The target is a BolA family transcriptional regulator from Pseudomonadota, possibly a single domain of it.

Target sequence: MDQSKRLIAIEERLRESLSVELLEIADESHMHKGHPGAASGGSHFALTIAAREFDGITLVERHRLIYSALAEFIPADIHALRITIITTQNSSNRAN

Starting nanobody, numbered sequentially along the chain: EVQLVESGGGLVQAGGSLRLSCVASGIPVEDLVGAWYRQPPGNERDWVATIIDKKINYADSVKGRFTVSRDNAKNTLYLQMNSLEPEDTATYYCWDMRQEIWGQGTLVTVSS

Computed backbone of the complex, before any changes:
């Protein structure tokens, strides 16, 4: 799969599965060459995300929602995923 | 700390069956972004199957012969392997993508 098409497909799947409020995704594959999974054809991505489904659940549960949404891409398209979750404090933007 | 320990490998004749186990510690098995990989002698690790939440996916080469499951009470991930072929000979590894950790591997040898 073409790298730009891969990014688009991942973004579309996340937006289909979650009520996304913020989404940034970057290809980090060049930072992980030589990793055991690099030869399998999958890529390394960094994901920054906020979604309404993340309200009121644990960090582990939030990760579960993300990985479940992307399951069909793992591991053929996504070999590693570095997740940063953005939360809103008291129904407002986090200052820190 | 999170650890994965595989077991259940051994010698089996072609057409036979084996069940591999991956015992997780330090994390509930239902929270794993879990997969099975295998490394045939002299080759790279190949993906076999993934279990993520309620979704299970298989490599084409094992689809219909291998089944992944988990037992939350025993905190264990399983790989049931049926209709084994000599080409299935490999060291099988359990993997968790969230922690980027591997188990130690368990050797499966399928004789013709």
């Amino acid at each position: 799969m073409d790298q730009s098409k891969r990014l688009i497909a991942i973004e579309e799947r996340l937006r289909e599965s979650l009520s996304v409020e913020l989404l940034e995704i970057a290809d980090e594959s060049h930072m992980h060459k030589g990793h055991p999974g690099a030869a399998s054809g999958g890529s390394h991505f960094a994901l920054t995300i906020a979604a309404r489904e993340f309200d009121g659940i644990t960090l582990v549960e939030r990760h579960r929602l993300i990985y479940s949404a992307l399951a069909e891409f793992i591991p053929a398209d996504i070999h590693a995923l570095r997740i940063t979750i953005i939360t809103t404090q008291n129904s407002s933007n986090r200052a820190n | 700390e999170v650890q994965l320990v595989e077991s259940g490998g051994g010698l089996v004749q072609a057409g036979g069956s084996l069940r591999l186990s991956c015992v997780a510690s330090g994390i509930p098995v239902e929270d794993l972004v879990g997969a099975w990989y295998r490394q045939p002698p002299g080759n790279e690790r190949d993906w076999v199957a993934t279990i993520i939440d309620k979704k299970i996916n298989y490599a084409d080469s094992v689809k219909g012969r291998f089944t992944v499951s988990r037992d939350n009470a025993k905190n264990t991930l399983y790989l049931q392997m049926n209709s084994l072929e000599p080409e299935d000979t490999a060291t099988y590894y359990c993997w968790d993508m969230r922690q980027e950790i591997w188990g130690q591997g368990t050797l499966v040898t399928v004789s013709s």

All structures and binding outcomes here are computer predictions, not measurements.

The first step is I52L, in the binder's CDR2. For this variant, association with the target is predicted to be strongly disfavored relative to the starting design. Ile52 rests against the target's Tyr67, Ala71 and Ile74, whereas the leucine variant cannot be placed with confidence. The two side chains are the same size but branch at different carbons, so this hydrophobic patch seems sensitive to shape.

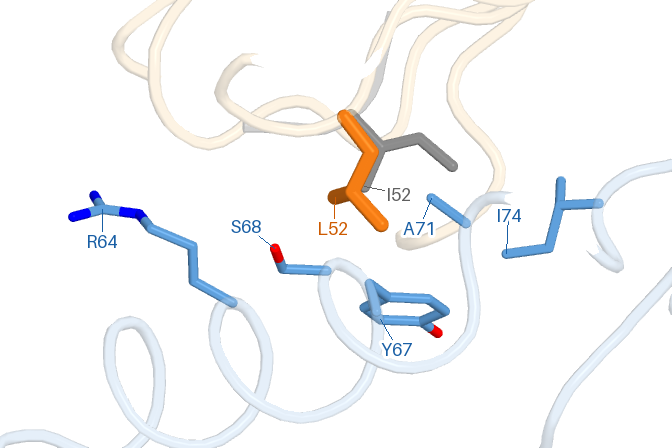
I52L, overlaid on the earlier pose near target Tyr67, Ala71 and Ile74, with the old side chain gray, the new one orange and target residues blue. These views use one predicted model apiece and draw its polar contacts as dashes; the description keeps to bonds found in a majority of the models.

With E100Q, in CDR3, the binder is predicted to bind more avidly. Glu100 only grazes the target's Ala80, while Gln100 hydrogen-bonds to the backbone of target His79. The amide can donate a hydrogen bond and carries no charge to strip of water, and either property could help. Binder Val33 also gains contact with target Ile74. This variant becomes the incumbent, the best design so far.

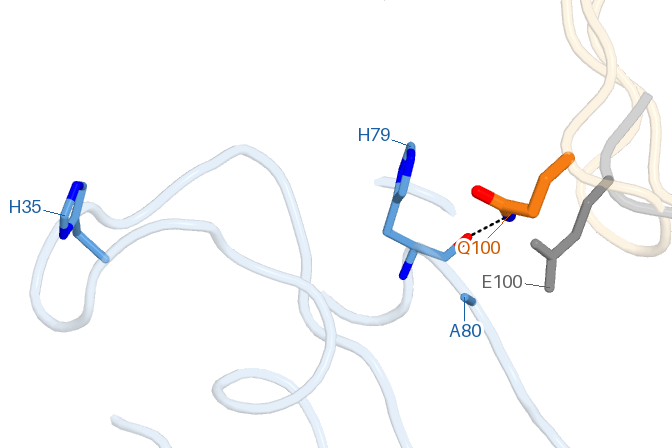
E100Q beside target His79 and Ala80.

On the next prediction, M97L in CDR3 would make binding weaker. Met97 lies against the target's Tyr67, Ile74, Ile78, His79 and Ala80, and leucine keeps all of these but Ile78. A shorter, branched side chain probably fills this site less completely than flexible methionine. The incumbent stays.

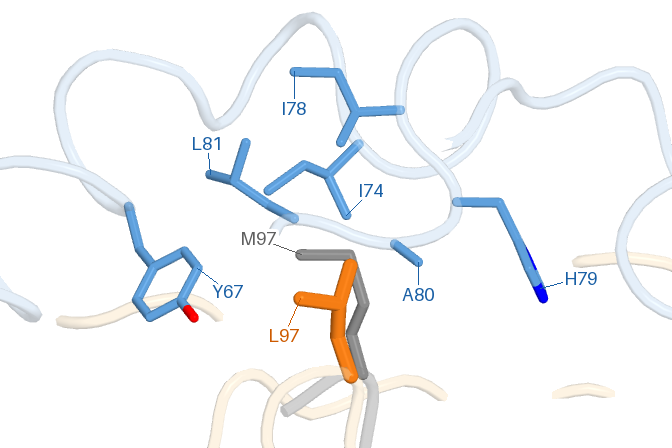
M97L among target Tyr67, Ile74, Ile78, His79 and Ala80.

Consider E30T in CDR1 with K55T and N57H in CDR2, which together are expected to worsen binding. In the incumbent, Glu30 and Asn57 only brush the target, but Lys55 lies along the helix at target Ser68 and Ala71 and hydrogen-bonds to the Ser68 backbone. Threonine may be too short to do this, but the variant has no reliable pose and no single substitution can be blamed. All are dropped.

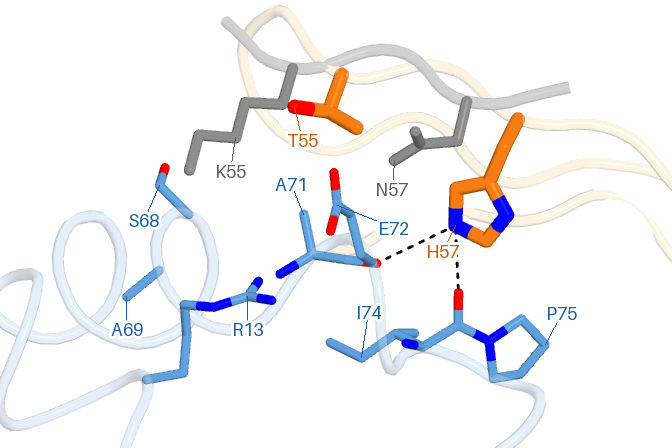
K55T and N57H near target Ser68, Ala71 and Glu72.

For the binder carrying D31E in CDR1 with K55H and N57K, modelled association is favored over the incumbent. Glu31 keeps contact with target Val60 but gives up the salt bridge Asp31 makes with target Arg64. His55 still lies against Ser68 and Ala71, now hydrogen-bonding to the serine side chain. Lys57 reaches the backbone of target Glu72 and Ile74, where the helix gives way to a loop and exposed carbonyls typically welcome a positive donor. The credit cannot be divided, and all three are carried forward.

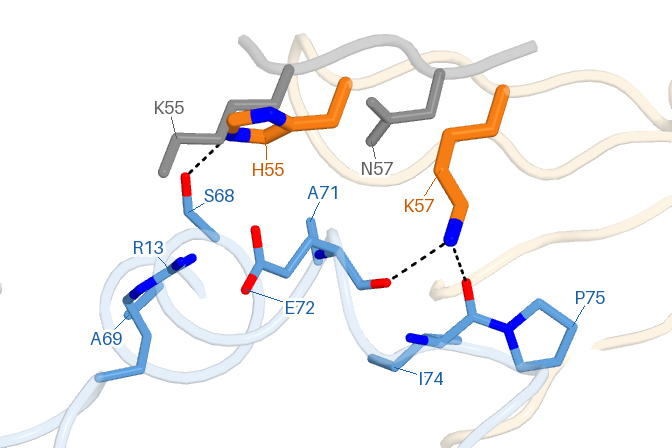
K55H and N57K near target Ser68, Ala71, Glu72 and Ile74.

With M97L on this new background, the binder may well bind less avidly, according to the prediction. This time leucine keeps target Ile78 but loses Ala80. New contacts elsewhere, including a salt bridge from binder Asp53 to target Arg64, do not compensate. Leucine apparently cannot span everything methionine does, and Met97 is retained.

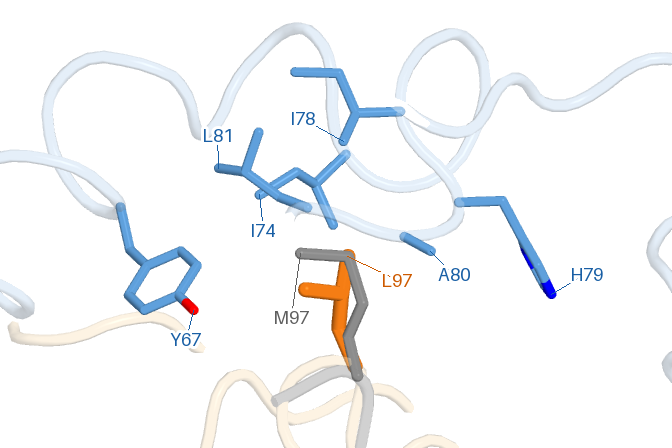
M97L with target Tyr67, Ile78 and Ala80.

On the following prediction, K57N, R98M and Q100E together would make binding much weaker. Asn57 loses the backbone hydrogen bonds to target Glu72 and Ile74, and Glu100 loses the one to His79. In CDR3, Met98 keeps the arginine's contact with target Tyr67 and adds His63, but binder Val33, Asp53 and His55 each give up an interaction. The lost hydrogen bonds are a plausible cause, in line with the earlier result for E100Q alone. The set is rejected.

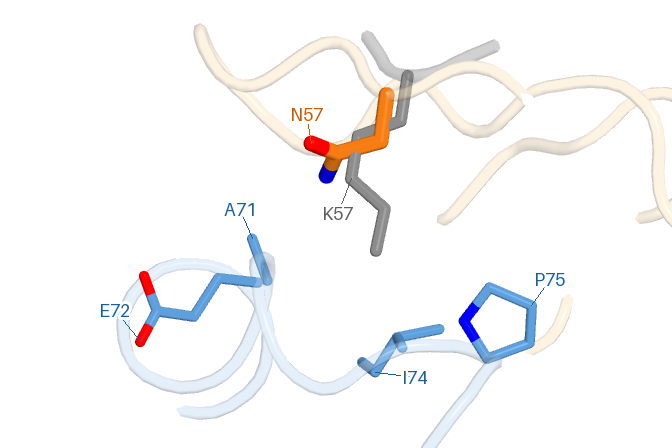
K57N near target Ala71, Glu72 and Ile74.

Consider T50I in CDR2 with I52L and R98W, a combination expected to worsen binding sharply. Thr50 sits at the fringe of target Ile74 and Pro75, while Ile52 and Arg98 both touch target Tyr67. No dependable pose emerges for the variant. Since I52L alone was already very damaging, this step says little about the other two substitutions, and none is kept.

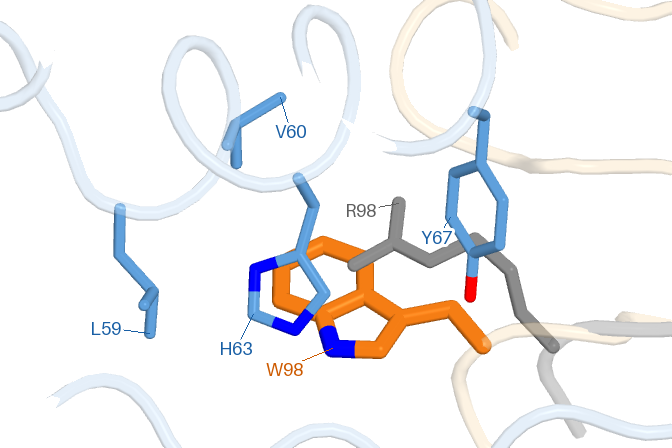
R98W near target His63 and Tyr67.

For the binder carrying M97W, predicted association is heavily disfavored relative to the incumbent. Methionine fits between the target's Tyr67 and the stretch from Ile74 to Ala80, but the tryptophan variant finds no convincing placement. A broad, rigid ring is probably too much for a space that suits a slender chain. Methionine stays.

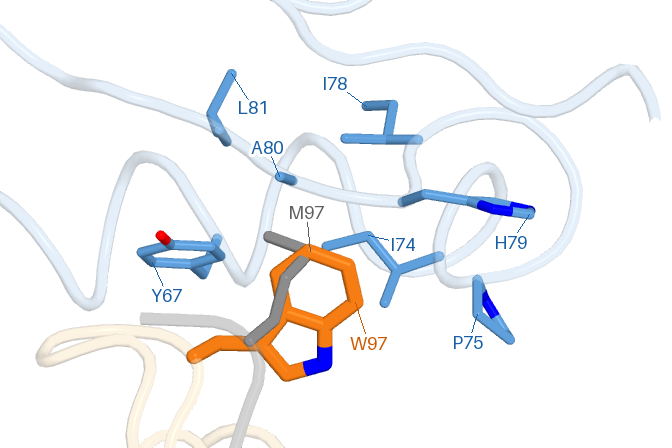
M97W among target Tyr67, Ile74, Ile78, His79 and Ala80.

With D53V, K57R and M97Q, the binder is predicted to bind far less avidly. These replace Asp53 of CDR2 beside target Arg64, Lys57 at the end of the target helix, and Met97 in its largely hydrophobic site. Removing an acid next to arginine and burying a polar amide could both be costly, but the pose is too uncertain to tell. The incumbent stands.

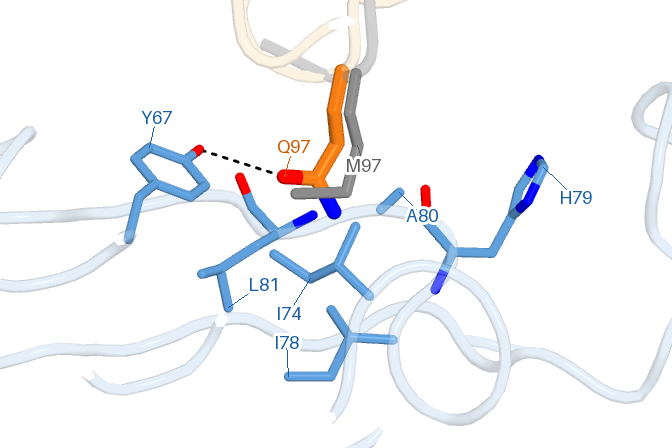
M97Q among target Tyr67, Ile74, Ile78 and Ala80.

On the next prediction, I52V would make binding stronger. Valine keeps the contacts with target Tyr67, Ala71 and Ile74, and neighboring binder Asp53 gains a salt bridge to target Arg64. Like isoleucine and unlike leucine, valine branches at the beta carbon. The site thus seems to prefer that shape, and one carbon fewer may let CDR2 settle against the helix. Val52 joins the incumbent.

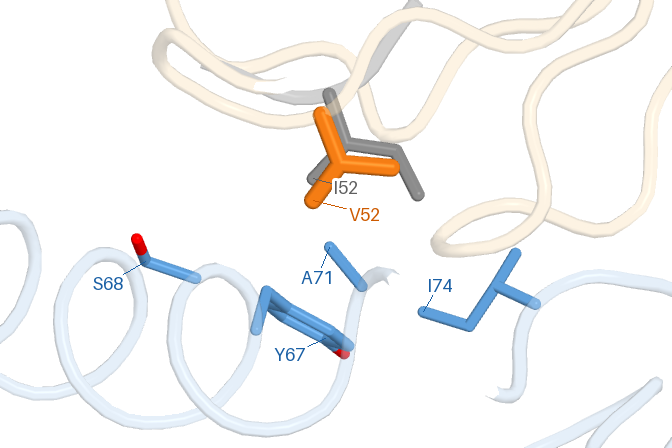
I52V facing target Tyr67, Ala71 and Ile74.

Consider V33R, in CDR1, which is expected to worsen binding greatly. Val33 nestles against target Tyr67 and Ile74, whereas the arginine variant has no trustworthy pose. A long, charged side chain probably crowds this nonpolar patch and is costly to bury there. Valine is kept.

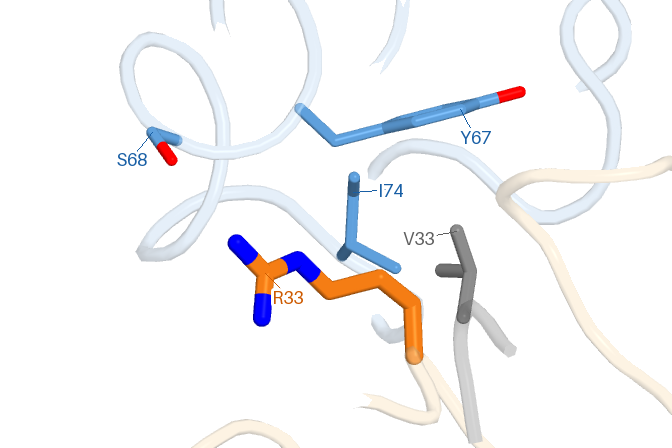
V33R facing target Tyr67 and Ile74.

For the binder carrying K57R alone, computed association is on par with the incumbent. Lys57 here hydrogen-bonds to the backbone of target Ala71, Glu72 and Ile74. Arginine keeps only the Ile74 bond but still lies against Glu72, and binder Trp102 picks up contact with target Pro36. Either long, positive side chain seems to serve, which suggests that K57R was not the main problem when combined with D53V and M97Q. Lysine stays.

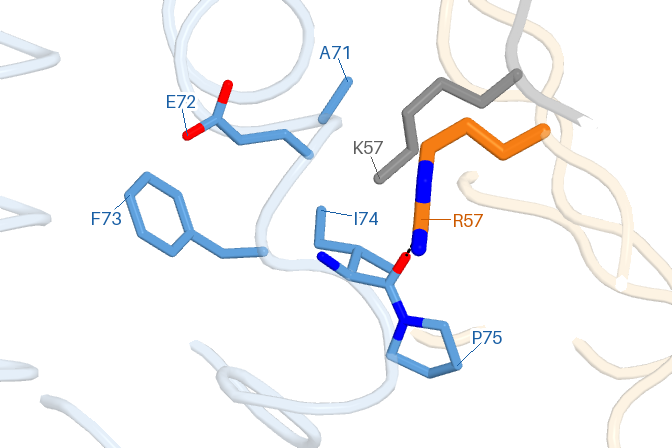
K57R near target Ala71, Glu72 and Ile74.

With E31D, R98S and Q100Y, the modelled binder binds much less avidly. Asp31 trades contact with target Val60 for a salt bridge to Arg64, while binder Asp53 loses its own bridge to that arginine, so the two acids may compete. Ser98 still touches target Tyr67. Tyr100 lies against His79 and Ala80, hydrogen-bonding to the histidine side chain instead of its backbone. Binder His55 also loses interactions with target Ser68. The new contacts evidently do not offset the losses, though no one substitution is isolated, and the set is discarded.

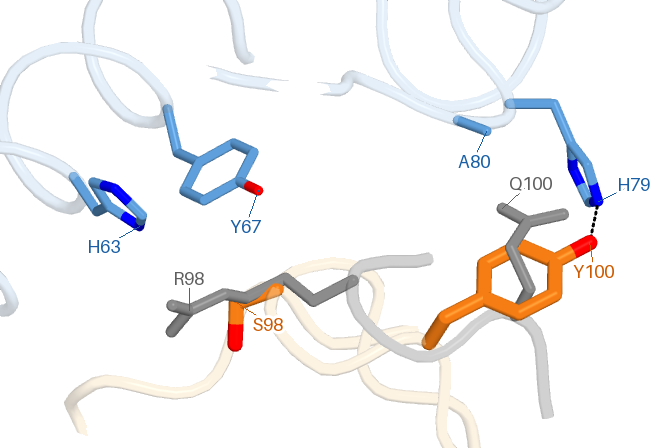
Q100Y and R98S near target His63, Tyr67, His79 and Ala80.

On the following prediction, D53L would make binding far weaker. Asp53 forms a salt bridge with target Arg64 and a hydrogen bond with Ser68. Leucine touches both residues but can make neither bond, and binder His55 loses its packing against Ser68. This polar face of the helix appears to need the carboxylate, so Asp53 remains.

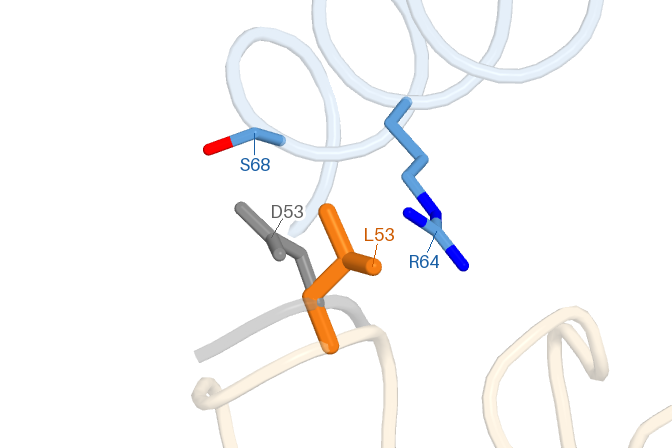
D53L beside target Arg64 and Ser68.

Consider G34A, in CDR1, which is expected to improve binding. Neither glycine nor alanine makes lasting contact with the target, so the contacts do not explain the gain. Alanine might steady the backbone next to binder Val33, but that is conjecture. The substitution is adopted.

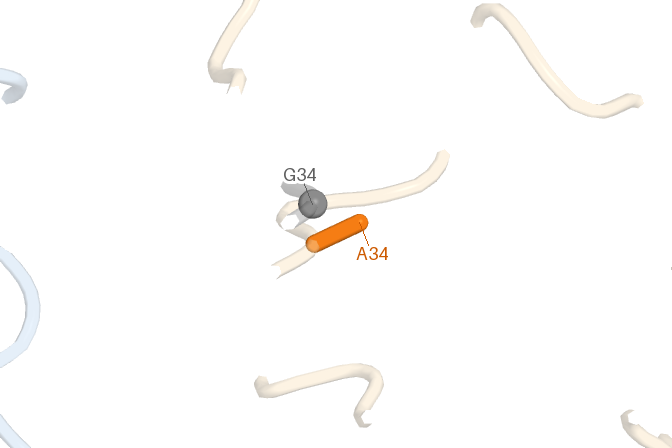
G34A, with no target residue close enough to be drawn.

The best design overall carries D31E, G34A, I52V, K55H, N57K and E100Q. It has a confidently modelled interface and is predicted to bind far better than the starting nanobody.

Final sequence: EVQLVESGGGLVQAGGSLRLSCVASGIPVEELVAAWYRQPPGNERDWVATIVDKHIKYADSVKGRFTVSRDNAKNTLYLQMNSLEPEDTATYYCWDMRQQIWGQGTLVTVSS

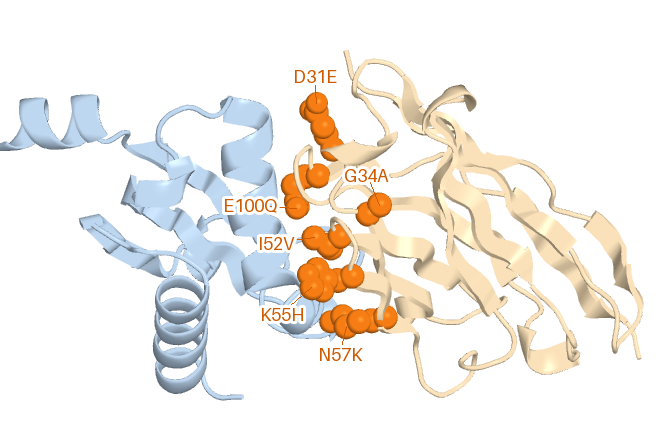
The final complex, with the target pale blue, the binder pale orange and side chains that differ from the start as orange spheres.

The predictions favor a binder that covers the target's Tyr67, Ala71 and Ile74 with closely fitting nonpolar side chains: small, beta-branched valines at binder positions 33 and 52, and a flexible methionine at 97 that extends to target Ile78, His79 and Ala80. Around this core, binder Trp47 and Trp95 rest on target Pro75, and Arg98 lies against His63 and Tyr67.

At the rim, they favor matched polar partners: aspartate at binder position 53 for target Arg64 and Ser68, lysine or arginine at 57 for the backbone at the helix end, and neutral glutamine at 100 for the His79 backbone. Alanine at 34 helps without touching the target, while Glu31 and His55 are supported only as part of a group. The choices to avoid are leucine at 52, arginine at 33, leucine or tryptophan at 97, a hydrophobic replacement for Asp53, and glutamate at 100.